# Fitting a minibinder to archease, swap by swap

The binder in this series covers a mixed surface on the protein archease. An acid-rich helix runs through the site with an exposed phenylalanine on its face, and beside it lie loops and a short strand carrying a lysine and an alanine. The binder, 77 residues long, lays its first and third helices across this patch.

Target sequence: MEASYQFIDHTADVLFKAAAKTLPELFEQCGLAVEETQVDLSKVEQKKKTRFSVEGKDTERLLFNFLDELLFYKDAEQLLFNRFEIEIKEKEGGFKLHCIAHGEKLDVEKHHPKVDVKAITMHLFKVEKKRNGWEAQVLIDI

Starting binder: SIYKELLRELRQIWHETRTAPPEEQRGLLREFKNVFKEWKDYVEAERGNFTQWDLLWIPILHKRISEFLADLERLVQ

Co-folded model of the target and the binder:
């Protein structure tokens, strides 16, 4: 039998991995990955600040809620972000995240968006503490 | 604005339904449909008060919410 490959029909998904020294920096990279799936980040200007908070029982749920909030702002406010200022506080029973996100409203003629992200999934979702930092893996449903 | 608050509620129900026990899913799907109808009614009633930007974006949101509904209908079946 010779070597071969075969495409199988499946929903379109984008898988990314991220790594950083600190948990806030890891979340920044994951946020940028989600935004870059949708648009060339170099075409986004930092004209508007958007402040929000999310919570999670653990680091994986915190990251999920953070990324899902970005999709809410894209759907509801048509906002694209290319810079995040993140603080994460550990509290009894979980984590609280405060974010200042920088970007602007989507302009099709300026941004020429690539892909519209539908949702963040928990399939293959991981956030792991490593000896020298943090790593994450996230599957995006497009 | 109210239609954006309803969008947040729709997303929350969508996430909740996908993680709920099967016996709760049908009730949550019904709730999703009710909130979606409220969203559609609000958008239609307030059409004259939306900015040009909102009018451009509302059909896109309608399509996204319809995709969420389709996902839930497949899940609950």

All structures and outcomes here are computed predictions, plausible but untested by experiment. Each trial makes a swap in the binder and compares the result with the running best, which at first is the starting design.

## Trial 1: His15→Trp

With His15→Trp, the design is predicted to bind worse. On the binder's first helix, His15 rests against the target's Phe64 and hydrogen bonds to its Asp68. With tryptophan there, the binder cannot be placed reliably, perhaps because the larger ring does not fit between those neighbors. His15 stays.

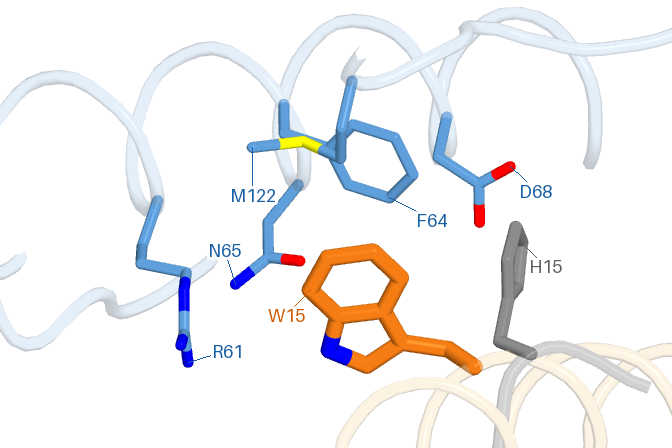
His15→Trp near the target's Phe64 and Asp68, with the old side chain in gray, the new one in orange and target residues in blue. These views use one predicted model apiece and draw its polar contacts as dashes; the description keeps to bonds found in a majority of the models.

## Trial 2: Arg64→Lys

Arg64→Lys, on the third helix, leaves predicted binding essentially unchanged. The arginine forms a salt bridge with the target's Asp116 and leans on its Lys118, close to the like charge of its Lys74. Lysine gives up the Lys118 contact but keeps the bridge and also pairs with the target's Asp75. Either positive side chain seems to serve, and the running best keeps arginine.

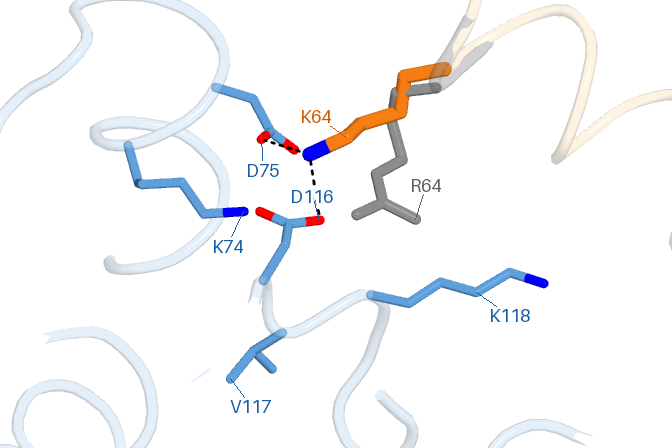
Arg64→Lys among the target's Lys74, Asp75, Asp116 and Lys118.

## Trial 3: Trp57→Met

Predicted binding is about the same after Trp57→Met. This third-helix tryptophan lies against the target's Gln78 and Leu106 and hydrogen bonds to the backbone of its Asp75, whereas methionine touches Ala76 and Gln78. Elsewhere, the binder's Arg64 gains contact with Asp75 and its Trp53 loses a hydrogen bond to Gln78. The gains and losses may simply cancel, and the swap is not kept.

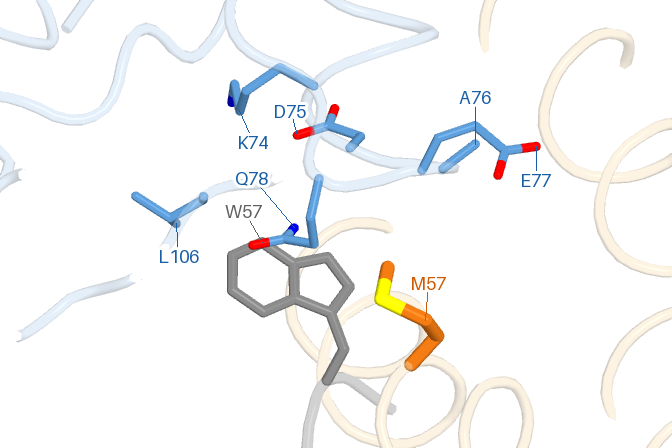
Trp57→Met beside the target's Asp75, Ala76, Gln78 and Leu106.

## Trial 4: Leu7→Arg

Leu7→Arg reduces predicted binding. From the first helix, leucine nestles against the target's Phe72, Asp75 and Ala76, while the arginine variant has no dependable modelled position. A positive charge might look attractive near an acidic helix, but this particular spot probably calls for nonpolar packing.

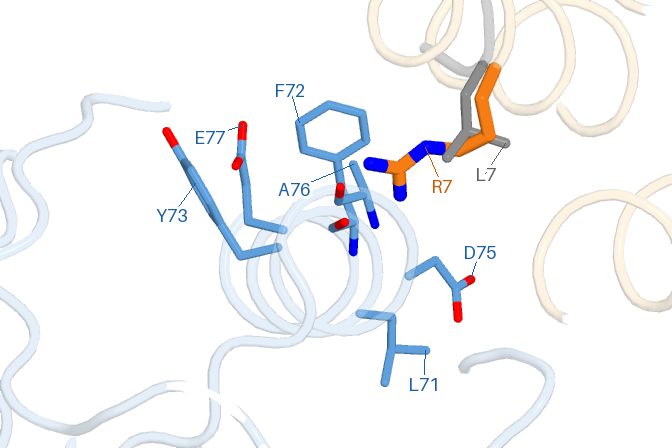
Leu7→Arg overlaid on the earlier design's pose, with the target's Phe72, Asp75, Ala76 and Glu77.

## Trial 5: Leu7→Phe

The Leu7→Phe variant is also predicted to bind worse. Phenylalanine is nonpolar like leucine and could in principle stack on the target's Phe72, yet the model finds no convincing arrangement for the complex. Size and shape apparently matter here as well as greasiness, and leucine remains.

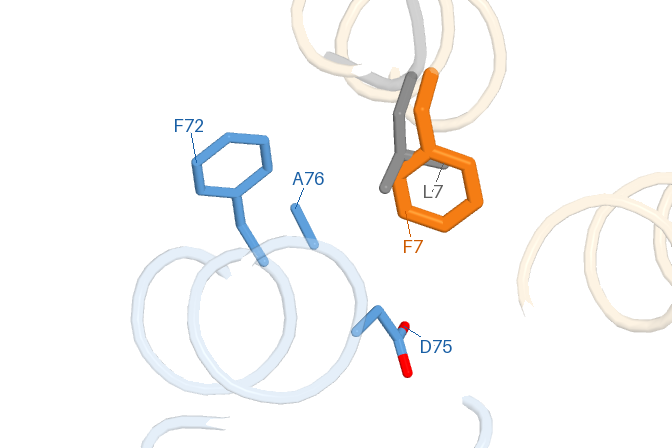
Leu7→Phe next to the target's Phe72, Asp75 and Ala76.

## Trial 6: Trp57→Ile

Trp57→Ile greatly improves predicted binding, and this variant becomes the running best. Isoleucine keeps the contact with the target's Gln78 but loses tryptophan's reach to Leu106 and its hydrogen bond to the Asp75 backbone. The binder's Leu7 also loses touch with the target's Asp75 and Ala76, and the binder's Trp53 no longer hydrogen bonds to Gln78.

These losses do not explain the gain. Since flexible methionine made little difference, one possibility is that a compact, branched side chain lets the third helix sit more comfortably.

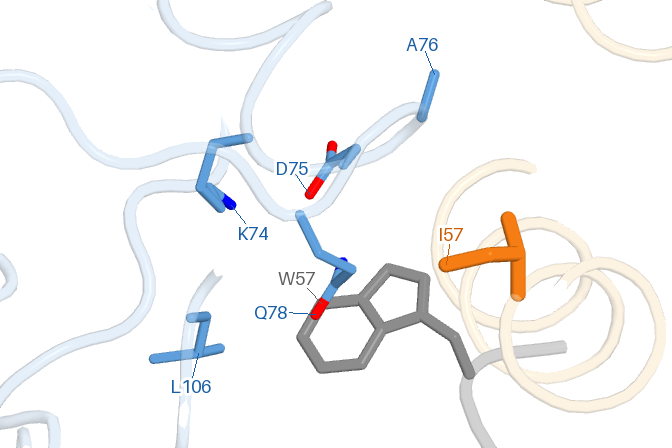
Trp57→Ile with the target's Asp75, Ala76, Gln78 and Leu106.

## Trial 7: Ile57→Gln

After Ile57→Gln, the design is predicted to bind far worse than the new running best. Isoleucine rests on the target's Gln78, and although a glutamine could offer that residue hydrogen bonds, the binder's placement becomes uncertain. Taken together, the variants here suggest a preference for nonpolar side chains, especially a compact one. Ile57 is carried forward.

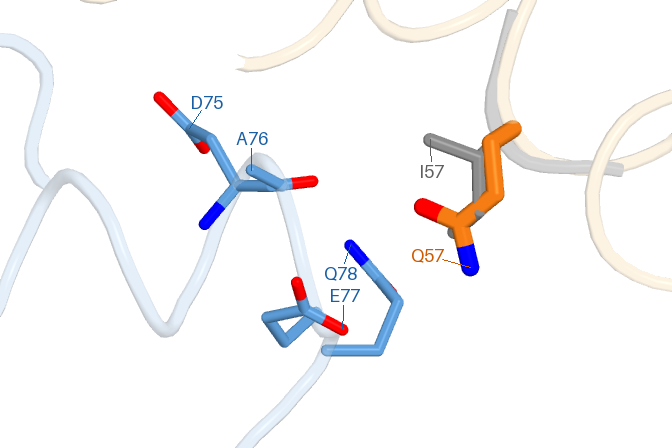
Ile57→Gln superimposed on the earlier design's pose, near the target's Ala76 and Gln78.

## Trial 8: Arg64→Leu

Predicted binding drops sharply with Arg64→Leu. In the running best, the arginine bridges to the target's Asp75 and Asp116, hydrogen bonds to its Val117 backbone and lies along its Lys118. Leucine can supply none of the polar interactions, and no trustworthy complex emerges. Because lysine was tolerated earlier, positive charge on a long side chain is the likely requirement. Arg64 stays.

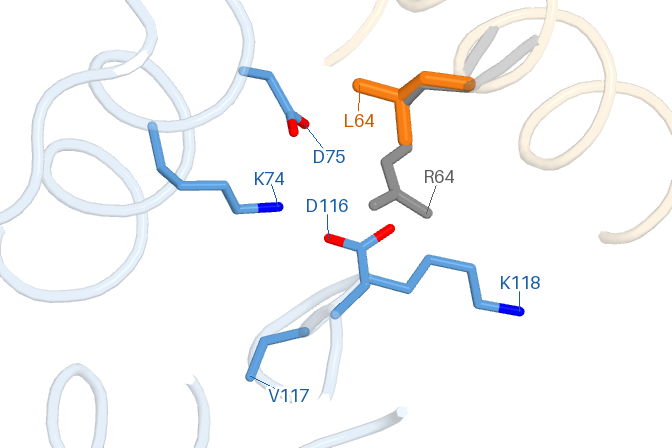
Arg64→Leu laid onto the earlier design's pose, among the target's Asp75, Asp116, Val117 and Lys118.

## Trial 9: Leu56→Phe

Leu56→Phe makes no real difference to predicted binding. Although it is next to Ile57 on the binder's third helix, Leu56 has no consistent contact with the target, and phenylalanine only grazes the target's Gln78. The position seems too peripheral for extra bulk to count, so leucine is retained.

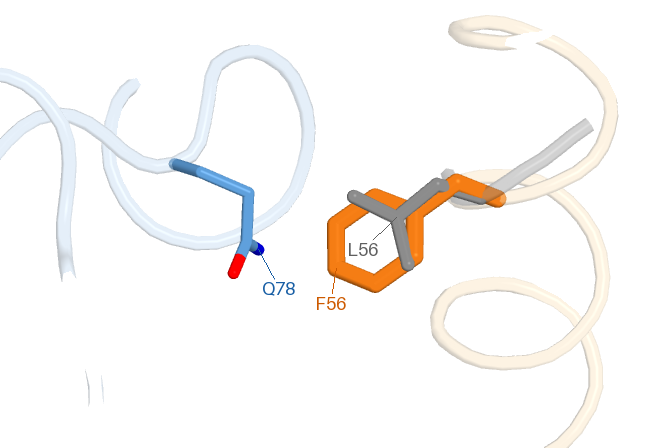
Leu56→Phe and the target's Gln78.

## Trial 10: Trp14→Ser

The design carrying Trp14→Ser is predicted to bind much worse. Trp14 extends from the first helix to cover Ala119 on the target's strand. With serine, the model cannot settle on a binding position. An alanine barely projects from a surface, so covering it probably takes a large side chain from the binder. The swap is dropped.

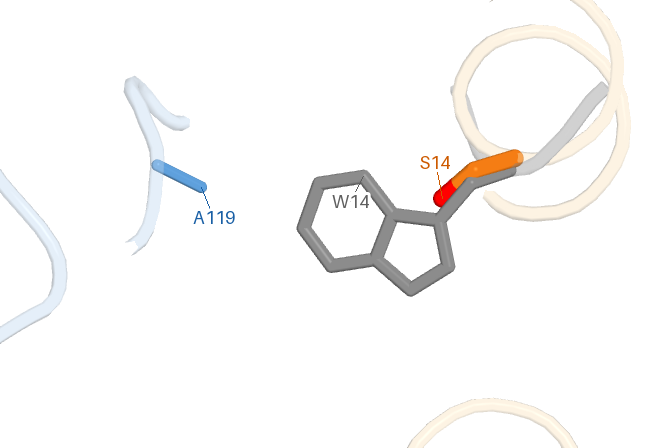
Trp14→Ser overlaid on the earlier design's pose, opposite the target's Ala119.

## Trial 11: Arg8→Ser

Arg8→Ser strongly reduces predicted binding. This first-helix arginine forms a salt bridge with the target's Glu69 while lying against its Phe72, a reminder that arginine offers packing surface as well as charge. Serine is short and neutral, and the variant has no reliable docked arrangement, plausibly because it fills neither role. Arginine remains.

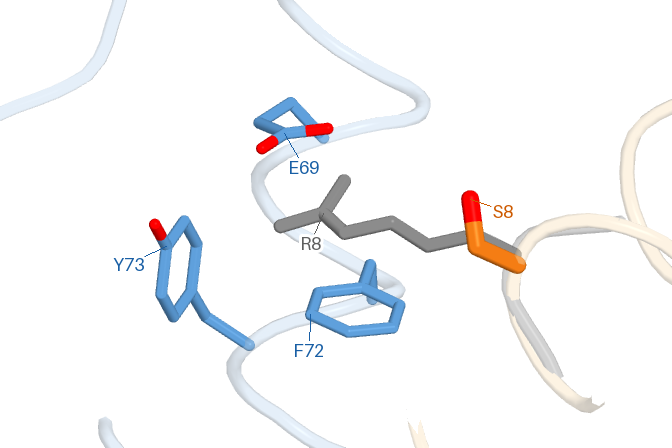
Arg8→Ser placed on the earlier design's pose, with the target's Glu69, Phe72 and Tyr73.

## Trial 12: Leu7→Glu

With Leu7→Glu, predicted binding is greatly reduced. In the running best, leucine sits against the target's Phe72, whereas the glutamate variant cannot be positioned with confidence. It would bring a negative charge up to a nonpolar ring on an already acidic helix, which is probably unfavorable on both counts. Leucine stays, having outranked arginine, phenylalanine and glutamate.

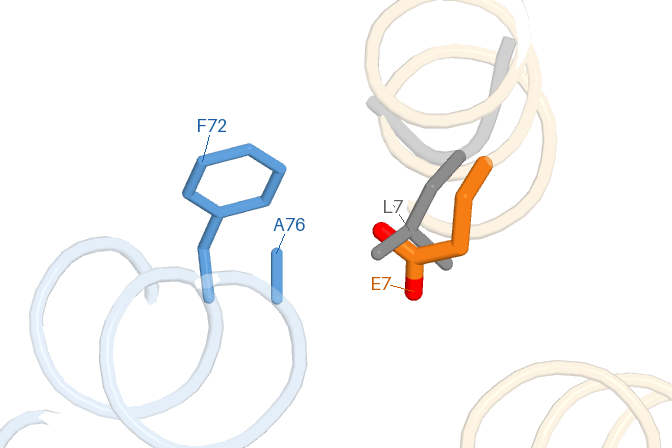
Leu7→Glu superimposed on the earlier design's pose, beside the target's Phe72 and Ala76.

## Trial 13: Phe68→Tyr

Phe68→Tyr gives a design that is predicted to bind worse. On the third helix, phenylalanine presses against the target's Lys118. Tyrosine trades that packing for a hydrogen bond to the Lys118 backbone, and the binder's Arg11 gains one to the backbone of the target's Asp68. New hydrogen bonds need not be a net gain: they may fail to repay the lost packing and the cost of taking a hydroxyl out of water. Phe68 is kept.

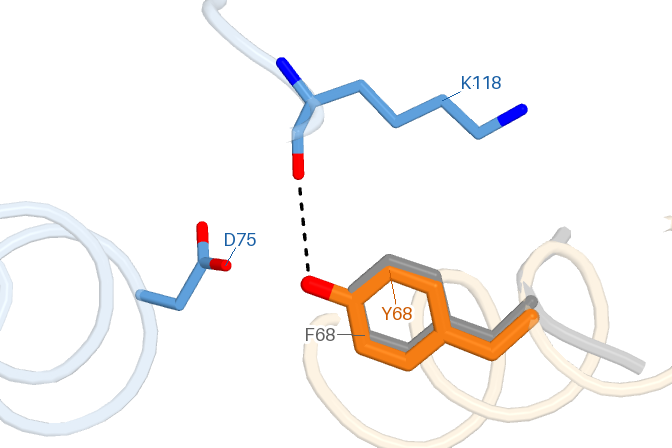
Phe68→Tyr near the target's Asp75 and Lys118.

## Trial 14: Thr19→Glu

The Thr19→Glu variant is predicted to bind better, and it takes over as the running best. Threonine at this first-helix position makes no lasting contact with the target. Glutamate is longer and negatively charged, and it forms a salt bridge with the target's Arg61. The benefit likely comes from extending the interface to a complementary charge at its edge.

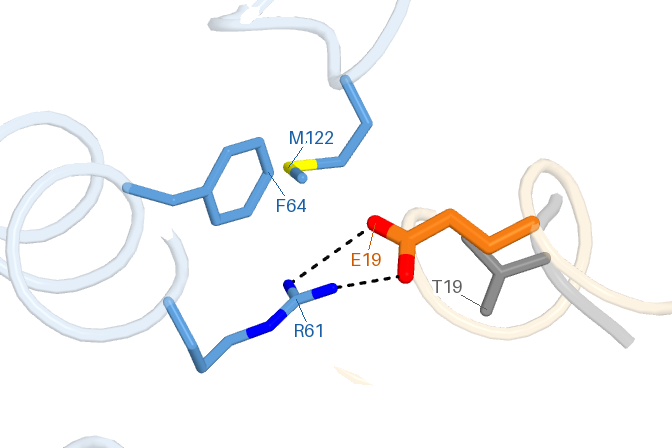
Thr19→Glu with the target's Arg61, Phe64 and Met122.

## Trial 15: His15→Asn

Predicted binding is reduced by His15→Asn. Like histidine, asparagine touches the target's Phe64 and hydrogen bonds to its Asp68, and the binder's Leu7 even regains contact with the target's Ala76. The contacts therefore leave the result unexplained. With tryptophan also disfavored, histidine's modest ring may simply be the closest fit, and it stays.

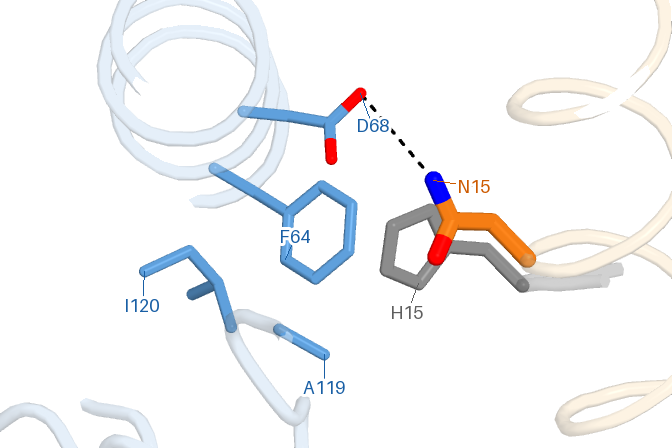
His15→Asn beside the target's Phe64, Asp68, Ala119 and Ile120.

## Trial 16: Trp14→Tyr

With Trp14→Tyr, the design is predicted to bind far better and becomes the running best. Both rings lie on the target's Ala119, so the contacts alone do not account for the difference. Given how poorly serine fared, a reasonable inference is that this spot needs an aromatic face, and that tyrosine's slimmer ring fits the strand better than tryptophan's.

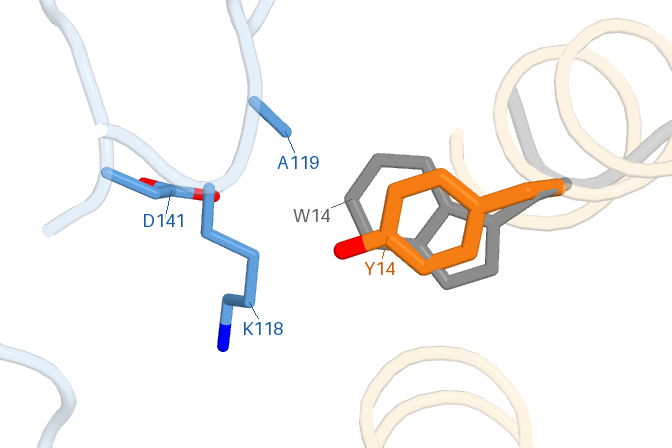
Trp14→Tyr near the target's Lys118, Ala119 and Asp141.

## Trial 17: Arg8→Ala

Arg8→Ala causes a large fall in predicted binding. The swap removes the side chain that pairs with the target's Glu69 and covers its Phe72, and the binder is left without a well-defined position. Alanine favors helices far more than serine does, so their shared result points to the missing arginine contacts more than to a weakened helix. Arg8 is retained.

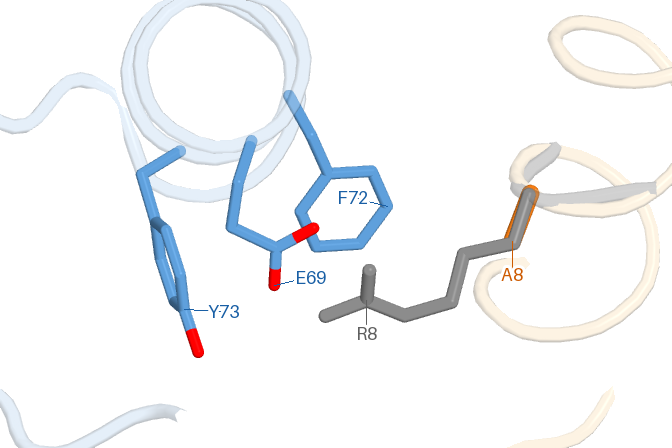
Arg8→Ala laid onto the earlier design's pose, with the target's Glu69, Phe72 and Tyr73.

## What archease wants from a binder

The best design in the series carries Trp14→Tyr/Thr19→Glu/Trp57→Ile. It is predicted to bind far better than the start, and its interface is modelled with confidence.

Final binder: SIYKELLRELRQIYHETREAPPEEQRGLLREFKNVFKEWKDYVEAERGNFTQWDLLIIPILHKRISEFLADLERLVQ

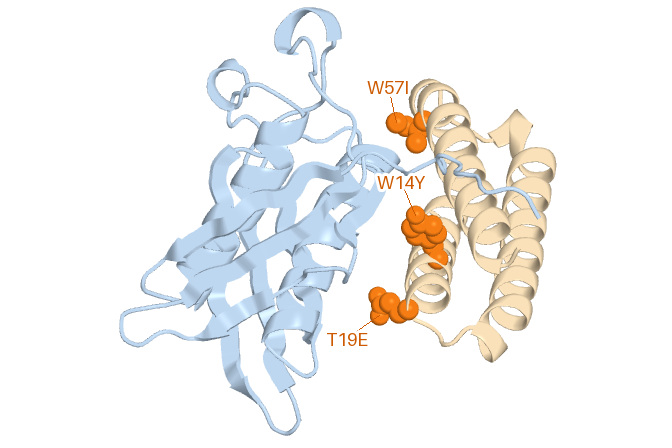
The whole final complex, with archease in pale blue, the binder in pale orange and the side chains that differ from the start as orange spheres.

On the binder's first helix, the predictions favor nonpolar packing surrounded by positive charge. Leu7, Arg8 and Arg11 gather around the target's Phe72. Arg8 also pairs with the target's Glu69, Arg11 with its Asp68 and Asp75, and Lys4 with its Glu77. Farther along, the preferred residues are tyrosine at 14 over the target's Ala119, histidine at 15 against its Phe64 and Asp68, and glutamate at 19 by its Arg61 and Met122. In the final model, the binder's Arg18 also bridges to the target's Asp141.

On the third helix, the predictions favor a compact, branched isoleucine at 57 against the target's Ala76 and Gln78, arginine or lysine at 64 by its Asp75 and Asp116, and phenylalanine at 68 along its Lys118. The binder's Trp53, Leu61 and Asp71 make contacts too, but like Lys4, Arg11 and Arg18 they are never varied, so their importance is untested.

The predictions argue most strongly against shortening Arg8, removing the charge at 64, shrinking position 14 to serine, or placing glutamate at 7 or glutamine at 57. They also disfavor arginine or phenylalanine at 7, tryptophan or asparagine at 15, and tyrosine at 68. On this surface, a well-fitted side chain or a well-placed charge appears to do more for predicted binding than added bulk or an extra hydrogen bond.